The binder, an antibody Fv, covers a helical surface of the Treponema cell division protein ZapA, where nonpolar side chains lie among lysines, glutamates and an arginine.

Target sequence: MGSLQIDLLGSSFAIKANEESAYLEKLLGYYKRITEEIKKTGGLTKPVEIAIMSGITLVDELYKEKSKNAKLLNGGDSADDEEAERLTLRMIDRIDKALK

Starting binder: VH: QVQLQESGPGLVKPSQTLSLTCSFSGFSTTRILTFLGWIRQPSGKGLEWLAHITSKGNTDYNPSLKSRLTISKDTSKNQVSLKITSVTAADTAVYFCARMELSFSADNSWGQGTLVTVSS VL: DIQMTQSTSSLSASVGDRVTITCRASQSIGYNLNWYQQKPGKAVKLLIYWADSLASGVPSRFSGSGSGTDYTLTISSLQQEDFATYFCQQDGSYSWTFGQGTKLEIK

Co-folded model of the target and the binder:
């Protein structure tokens, strides 16, 4: 059971998870860097908006990485790419609805 | 296949402006997490980051050199350029163009470098 | 601005040795740390990213470790082709900064 202290976007709290603390710290370090880039690129100042757009950007990156891997393994099987895209779009839609 | 190729003047006189161009291919520059940038290495010394630019045109500069640097991108030509004003002998170095990605499977690639000598 | 320090500029070793190269950041960088290999006349090569992830095509004798401000590159059994200069680099901020480099030479 690992722990993580989060100080980001004006919030401060701790979590526990069934992962090693070092791994959790790596995820936070990467996420912090992404939020800095999103804030700068979008001109956003509200923490919630920065967090939402950071999440959407990472979902987009996940989709693209899964599509790239599917092409390397299967010689560009487009069926897998379309399913990953559908799942990504569904996640984005759910996030948008939860925030309204 | 990812390729990056630097092009520069070879020799520049002190006080002039150094202009460098990097031509690239084999990757997308529309991704927000992809950075194109410049790093230099004086002979026998370490690597010094100069600047980078994102797909949206966001630029970052080495703070110690910021007043002399300009990075720009021409997406229609697949080129990124760097200008360094008011050069001195301290600007003599090999100049590298690089692609950096903030991703889980980082695919950082560097050009071979181009030597620029600042001399009278 | 985050400074990266490689306190050892040159290190002598023999084929088969275990080699450790260290890198210290002036503040915590959250595992946003890369290691590069540079040989004369060759393109700079990424070895390790995200502190401990092995880059594609890099032999498994290379490994990275560390956290916070202190990071380490380890070569478990040195090979002839591993004699080179090694740089750490942080990308945990807008500025990318490199360590001064550690040249690994034949003993």
């Amino acid at each position: 059971m690992g722990s993580l202290q989060i100080d980001l976007l004006g919030s401060s709290f701790a979590i526990k998870a069934n992962e090693e603390s070092a791994y959790l710290e790596k995820l936070l370090g990467y996420y912090k860097r992404i939020t800095e880039e999103i804030k700068k690129t979008g001109g956003l100042t509200k923490p919630v908006e920065i967090a939402i757009m950071s999440g959407i950007t990472l979902v987009d990156e996940l989709y693209k990485e899964k599509s790239k891997n599917a092409k390397l393994l299967n010689g560009g099987d487009s069926a897998d790419d379309e399913e990953a895209e559908r799942l990504t779009l569904r996640m984005i839609d759910r996030i948008d609805k939860a925030l309204k | 296949q990812v390729q990056l190729q630097e092009s520069g003047p070879g020799l520049v006189k002190p006080s002039q402006t150094l202009s460098l161009t990097c031509s690239f291919s084999g990757f997308s520059t529309t991704r927000i997490l992809t950075f194109l940038g410049w790093i230099r290495q004086p002979s026998g010394k370490g690597l010094e980051w100069l600047a980078h630019i994102t797909s949206k045109g966001n630029t970052d500069y080495n703070p110690s050199l910021k007043s002399r640097l300009t990075i720009s991108k021409d997406t229609s030509k697949n080129q990124v350029s760097l200008k360094i004003t008011s050069v001195t002998a301290a600007d003599t170095a090999v100049y590298f163009c690089a692609r950096m990605e903030l991703s889980f499977s980082a695919d950082n690639s560097w050009g071979q470098g181009t030597l620029v000598t600042v001399s009278s | 601005d985050i400074q990266m320090t490689q306190s050892t500029s040159s290190l002598s070793a023999s084929v088969g040795d275990r080699v450790t190269i260290t890198c210290r950041a002036s503040q915590s960088i959250g595992y946003n740390l890369n290691w590069y290999q540079q040989k004369p006349g060759k393109a700079v090569k990424l070895l390790i990213y995200w502190a401990d992830s092995l880059a594609s095509g890099v032999p498994s004798r290379f490994s990275g470790s560390g956290s916070g401000t202190d990071y380490t590159l380890t070569i478990s059994s040195l090979q002839q082709e591993d004699f080179a200069t090694y740089f750490c680099q942080q990308d945990g901020s807008y500025s990318w900064t490199f360590g001064q480099g550690t040249k690994l030479e034949i003993k």

All structures and outcomes here are model predictions, untested by experiment. Numbering is sequential along each chain. Binder residues are marked heavy or light, and the rest are ZapA's. Each candidate is built on the best design so far, called the template.

## Candidate 1

The swaps are heavy R31D and heavy L102V. Heavy Arg31 salt-bridges Glu61, while heavy Leu102 contacts Tyr30 and Arg33. If both are made, binding is likely to be far poorer. The model cannot place this binder reliably, so repulsion between the new aspartate and Glu61 is only a guess.

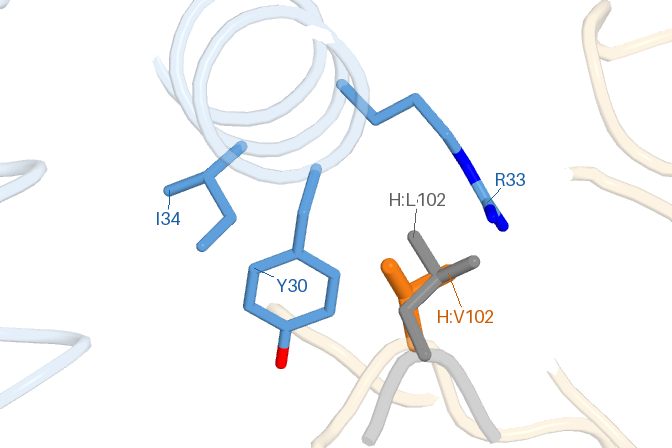
Heavy L102V, old side chain gray and new orange, with target Tyr30, Arg33 and Ile34 in blue. Here and below, any dashes link polar atoms that lie close in one sampled model; the text counts only contacts that most of the models share.

## Candidate 2

Heavy T54S and light G92D replace a threonine grazing Glu37 and a glycine grazing Arg33 and Glu36. Against the template, the variant is predicted to bind tighter. Heavy Ser54 hydrogen-bonds to Glu37, and the binder shifts, letting heavy Thr30 reach Lys64 and heavy Arg31 pair with Glu65. These polar links may explain the gain. Both swaps enter the template.

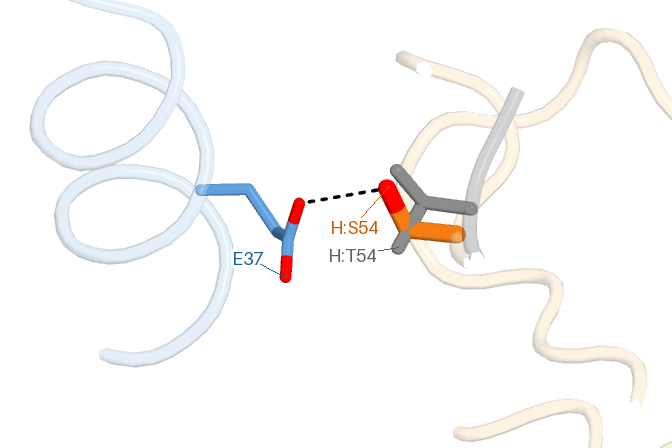
Heavy T54S beside Glu37, with the old binder overlaid on the new pose.

## Candidate 3

Heavy L33D changes a leucine lying against Tyr30, Arg33 and Ile34, and heavy N58M an asparagine hydrogen-bonded to Glu37 and Thr41. Binding-wise, the variant is predicted to be severely impaired. The aspartate holds only Tyr30, and the methionine touches Lys40 and Thr41 without hydrogen bonds. Putting charge in a nonpolar patch and removing polar bonds could both hurt.

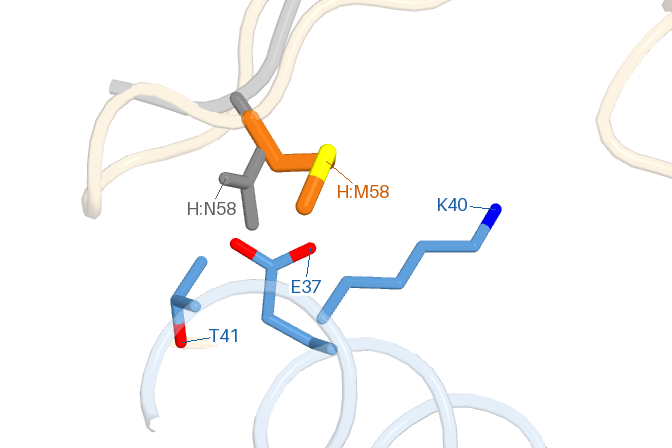
Heavy N58M near Glu37, Lys40 and Thr41.

## Candidate 4

Next come heavy I32Y and heavy S54I. Heavy Ile32 nestles among Ile34, Glu37, Ile38, Thr57 and Glu61, and heavy Ser54 bonds to Glu37. With these swaps, the modelled binder holds ZapA much less firmly. The tyrosine keeps only Ile38 and Thr57, suggesting a poor fit, and heavy Ile54 meets Glu37 with no hydroxyl to offer.

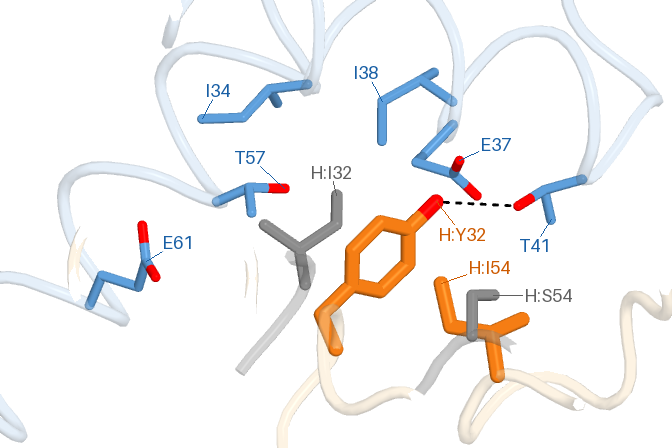
Heavy I32Y and S54I among Ile34, Glu37, Ile38, Thr57 and Glu61.

## Candidate 5

Heavy T30Q alters a hydrogen-bond partner of Lys64, and light W50Y a ring resting on Lys26 and Tyr30. If they are made, binding is expected to be poorer. The glutamine has a backbone hydrogen bond with Lys64, but the tyrosine loses Tyr30. Its smaller ring may cover too little of the helix.

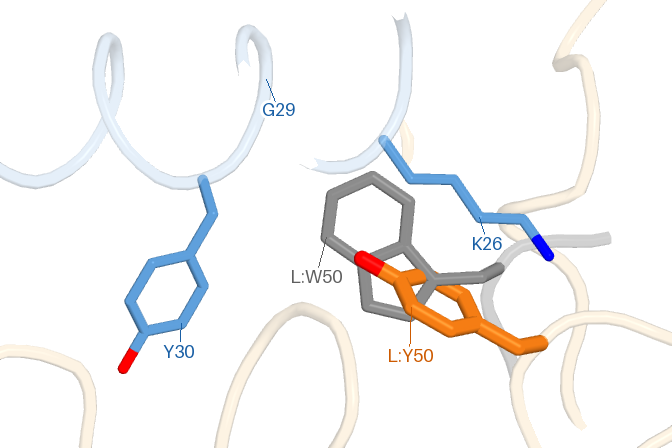
Light W50Y near Lys26, Gly29 and Tyr30.

## Candidate 6

This combines heavy K56F, heavy L102F and light D92Y. The lysine skims Glu37 and Thr41, the leucine leans on Arg33, and the aspartate brushes that arginine. So, variant versus template: they are predicted to bind about the same. Heavy Phe56 covers Glu37, Ile38 and Thr41, and heavy Phe102 adds Tyr30. Losses elsewhere, including the salt bridge from light Asp91 to Arg33, may cancel the extra packing. The template stays.

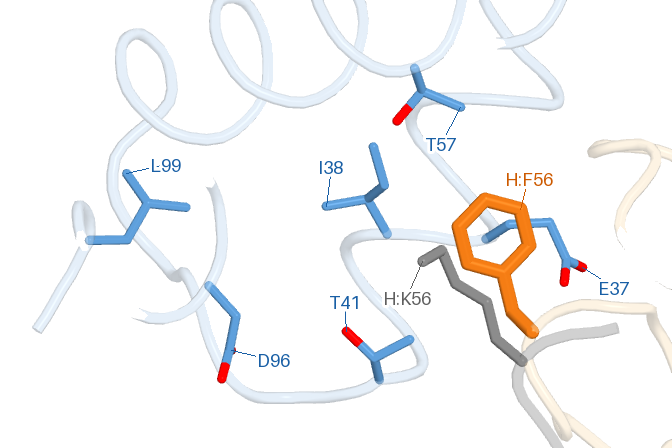
Heavy K56F near Glu37, Ile38 and Thr41.

## Candidate 7

Heavy K56H changes the same loosely engaged lysine, while light Y94K removes a tyrosine that touches Glu36 and Lys40 and bonds to Glu37. Predicted binding is essentially unchanged. The histidine hydrogen-bonds to Thr41, whereas the new lysine sits near the like-charged Lys40. The effects may offset, or both may be small. Neither swap is kept.

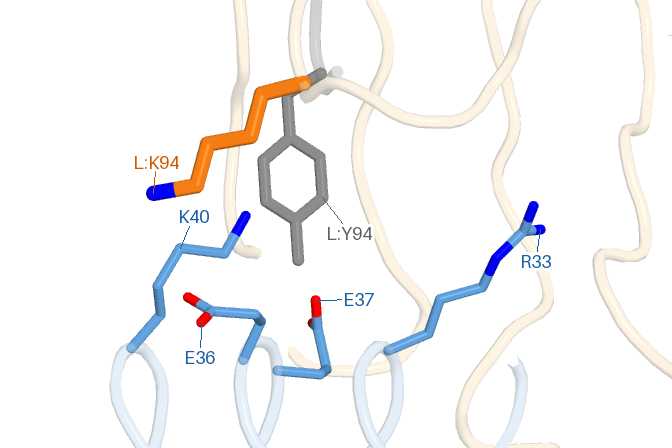
Light Y94K near Glu36, Glu37 and Lys40.

## Candidate 8

Heavy T30D replaces the threonine bonded to Lys64, and heavy K56S the lysine skimming Glu37 and Thr41. With these, the binder is predicted to hold ZapA more firmly. Heavy Asp30 salt-bridges Lys64, and light Trp50 adds Gly29 and Arg33. The serine makes little contact, so the charge pair is the likelier cause, though it is not isolated. Both swaps join the template.

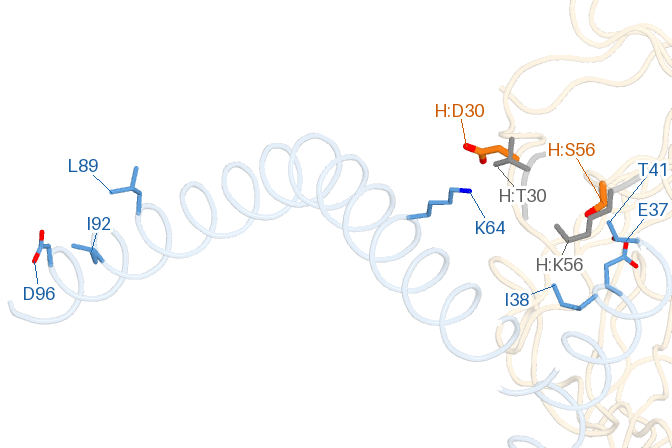
Heavy T30D and K56S with Glu37, Thr41 and Lys64.

## Candidate 9

The swaps are heavy D30L, heavy N58G and light Y94V. The aspartate pairs with Lys64, the asparagine bonds to Glu37 and Thr41, and the tyrosine contacts Glu37 and Lys40. If all are made, binding is likely to be much poorer. No dependable structure emerges, perhaps because several polar anchors vanish at once.

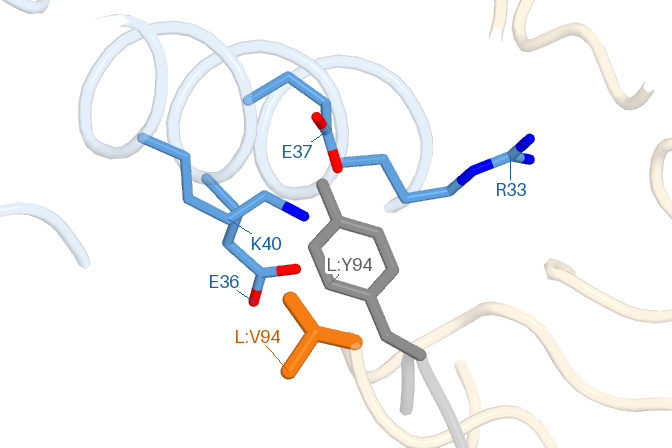
Light Y94V with Glu36, Glu37 and Lys40.

## Candidate 10

Heavy D30E lengthens the partner of Lys64, and light W50F shrinks the ring spanning Lys26, Gly29, Tyr30 and Arg33. Compared with the template, the variant binds more weakly in the model. The glutamate finds no lasting contact, and the phenylalanine keeps only Lys26. Preserving charge and aromatic character is apparently not enough when the shapes change.

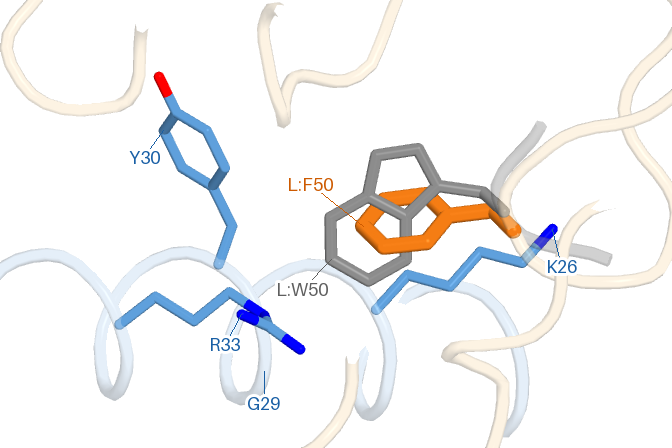
Light W50F near Lys26, Gly29, Tyr30 and Arg33.

## Candidate 11

Heavy R31G removes the arginine bridging Glu61 and Glu65, and light S53L replaces a serine grazing Lys26. Binding-wise, the computed result is an impaired variant. The glycine hardly reaches Glu61, and the leucine adds nothing at Lys26. The missing salt bridges are the probable cost.

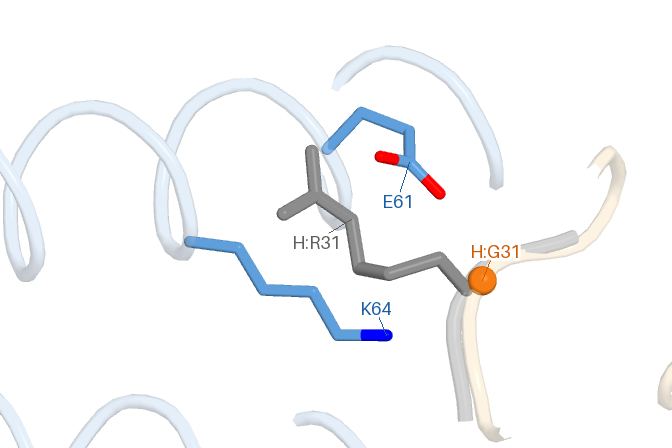
Heavy R31G near Glu61 and Lys64, with the old binder overlaid on the new pose.

## Candidate 12

Here the swaps are heavy S105E, light S53D and light S95V. Light Ser53 brushes Lys26, and the other serines have no consistent partner. With these changes, the binder is expected to grip ZapA more firmly. Light Asp53 joins light Asp52 in salt-bridging Lys26, the most plausible source of the gain, since light Val95 stays out of contact and heavy Glu105 lies near the like-charged Glu65. All three enter the template.

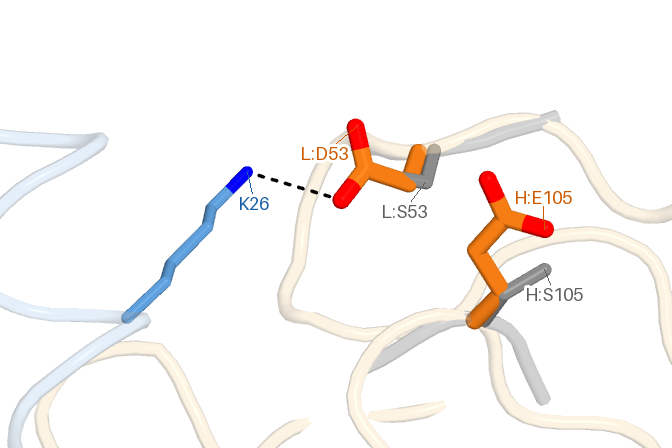
Light S53D and heavy S105E, with target Lys26.

## Candidate 13

Heavy S56R replaces a serine skimming Glu37 and Thr41, and light Y94N the tyrosine contacting Glu36, Glu37 and Lys40. If both are made, binding is likely to be comparable. The arginine hydrogen-bonds to Thr41, while the asparagine only brushes Lys40, possibly an even trade. The template stays.

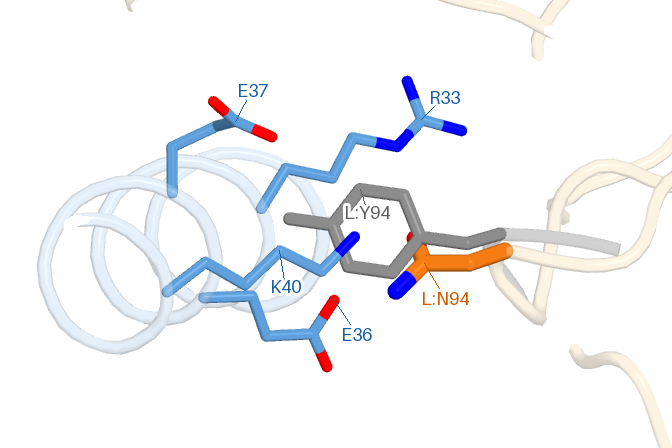
Light Y94N near Glu36, Glu37 and Lys40.

## Candidate 14

The heavy chain takes I32N, F35Y and D60N. The isoleucine sits against Glu37, Thr57 and Glu61, the phenylalanine grazes Glu37, and the aspartate salt-bridges Lys40. So, variant versus template: weaker binding is predicted. The new residues hydrogen-bond to Glu61, Glu37 and Lys40 respectively, but that seems too little to repay the loss of a nonpolar side chain and a charge pair.

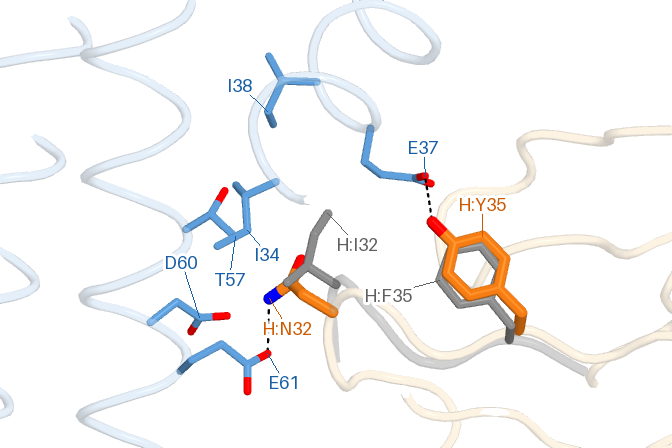
Heavy I32N and F35Y among Ile34, Glu37, Thr57 and Glu61.

## Candidate 15

This combines heavy L33Q, light Y31K and light N32I. The leucine touches Tyr30, Arg33 and Ile34, the tyrosine covers Ala22, Glu25 and Lys26, and the asparagine bonds to Arg33. Predicted binding is heavily impaired. The glutamine loses Arg33, the isoleucine scarcely reaches it, and the lysine has no stable partner. These losses along one helix probably add up.

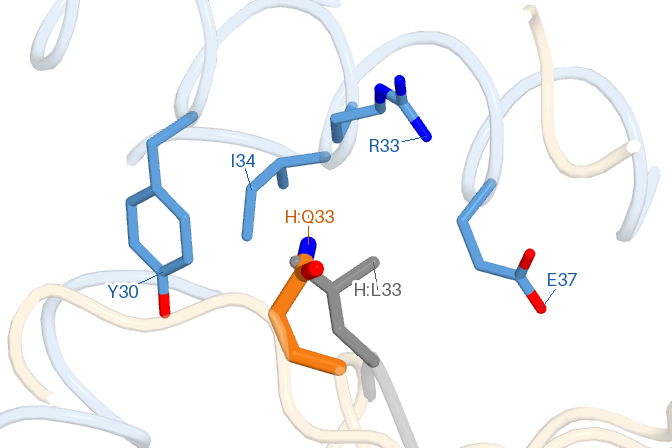
Heavy L33Q near Tyr30, Arg33 and Ile34.

## Candidate 16

Heavy D30E and light D52S change aspartates paired with Lys64 and Lys26 respectively. With them, the modelled binder holds ZapA less firmly. Neither replacement keeps a steady contact, and heavy Arg31 loses its bridge to Glu61. Glutamate again seems a poor geometric match for Lys64, though either swap could be responsible.

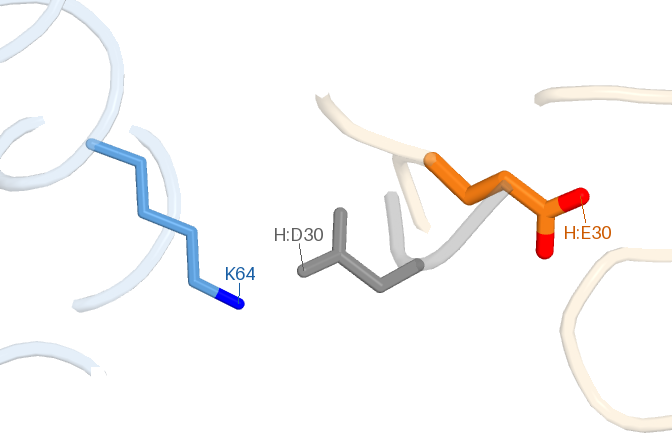
Heavy D30E with Lys64.

## Candidate 17

Light Y31E replaces the ring over Ala22, Glu25 and Lys26, and light N32Q extends the amide bonded to Arg33. If they are made, binding is expected to be poorer. The glutamine keeps that bond, but the glutamate lands near Glu25, and light Trp50 loses Tyr30. Repulsion and reduced aromatic packing are the likely causes.

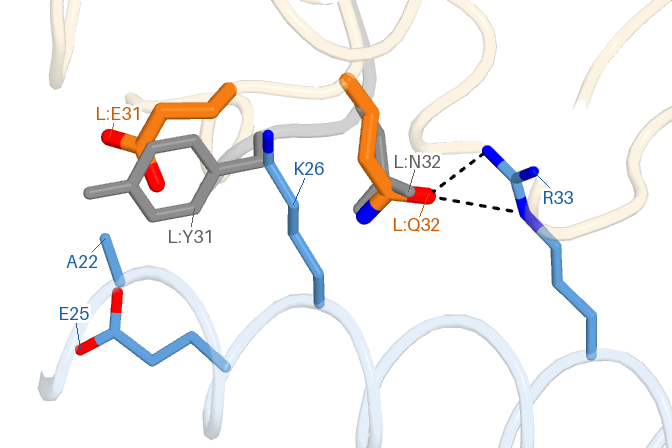
Light Y31E and N32Q near Ala22, Glu25, Lys26 and Arg33.

## What ZapA wants from a binder

The best design is candidate 12, predicted to bind far better than the start. It carries heavy T30D, T54S, K56S and S105E, plus light S53D, G92D and S95V.

Final binder: VH: QVQLQESGPGLVKPSQTLSLTCSFSGFSTDRILTFLGWIRQPSGKGLEWLAHISSSGNTDYNPSLKSRLTISKDTSKNQVSLKITSVTAADTAVYFCARMELSFEADNSWGQGTLVTVSS VL: DIQMTQSTSSLSASVGDRVTITCRASQSIGYNLNWYQQKPGKAVKLLIYWADDLASGVPSRFSGSGSGTDYTLTISSLQQEDFATYFCQQDDSYVWTFGQGTKLEIK

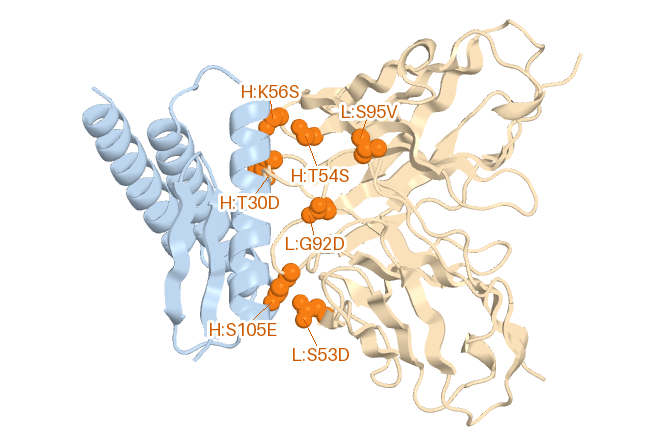
The final complex, with ZapA pale blue, the binder pale orange and changed side chains as orange spheres.

Because swaps always come in groups, individual roles are inferences. The predictions favor matched charges: aspartate at heavy 30 for Lys64, arginine at heavy 31 for Glu61 and Glu65, aspartate at heavy 60 for Lys40, and aspartates at light 52 and 53 for Lys26.

For packing, they favor aliphatic heavy Ile32 and heavy Leu33, with broad rings at light Tyr31 and light Trp50. Heavy Phe104 also covers Tyr23 to Tyr30 but is never varied. Small polar heavy Ser54 and heavy Asn58 suit Glu37, while heavy 56 and light 92 and 94 appear more tolerant.

The predictions argue against polar replacements at heavy 32 and 33, smaller rings at light 50, glutamate at heavy 30, and acids at position 31 of either chain. They favor keeping existing salt bridges and nonpolar packing over trading them for extra hydrogen bonds.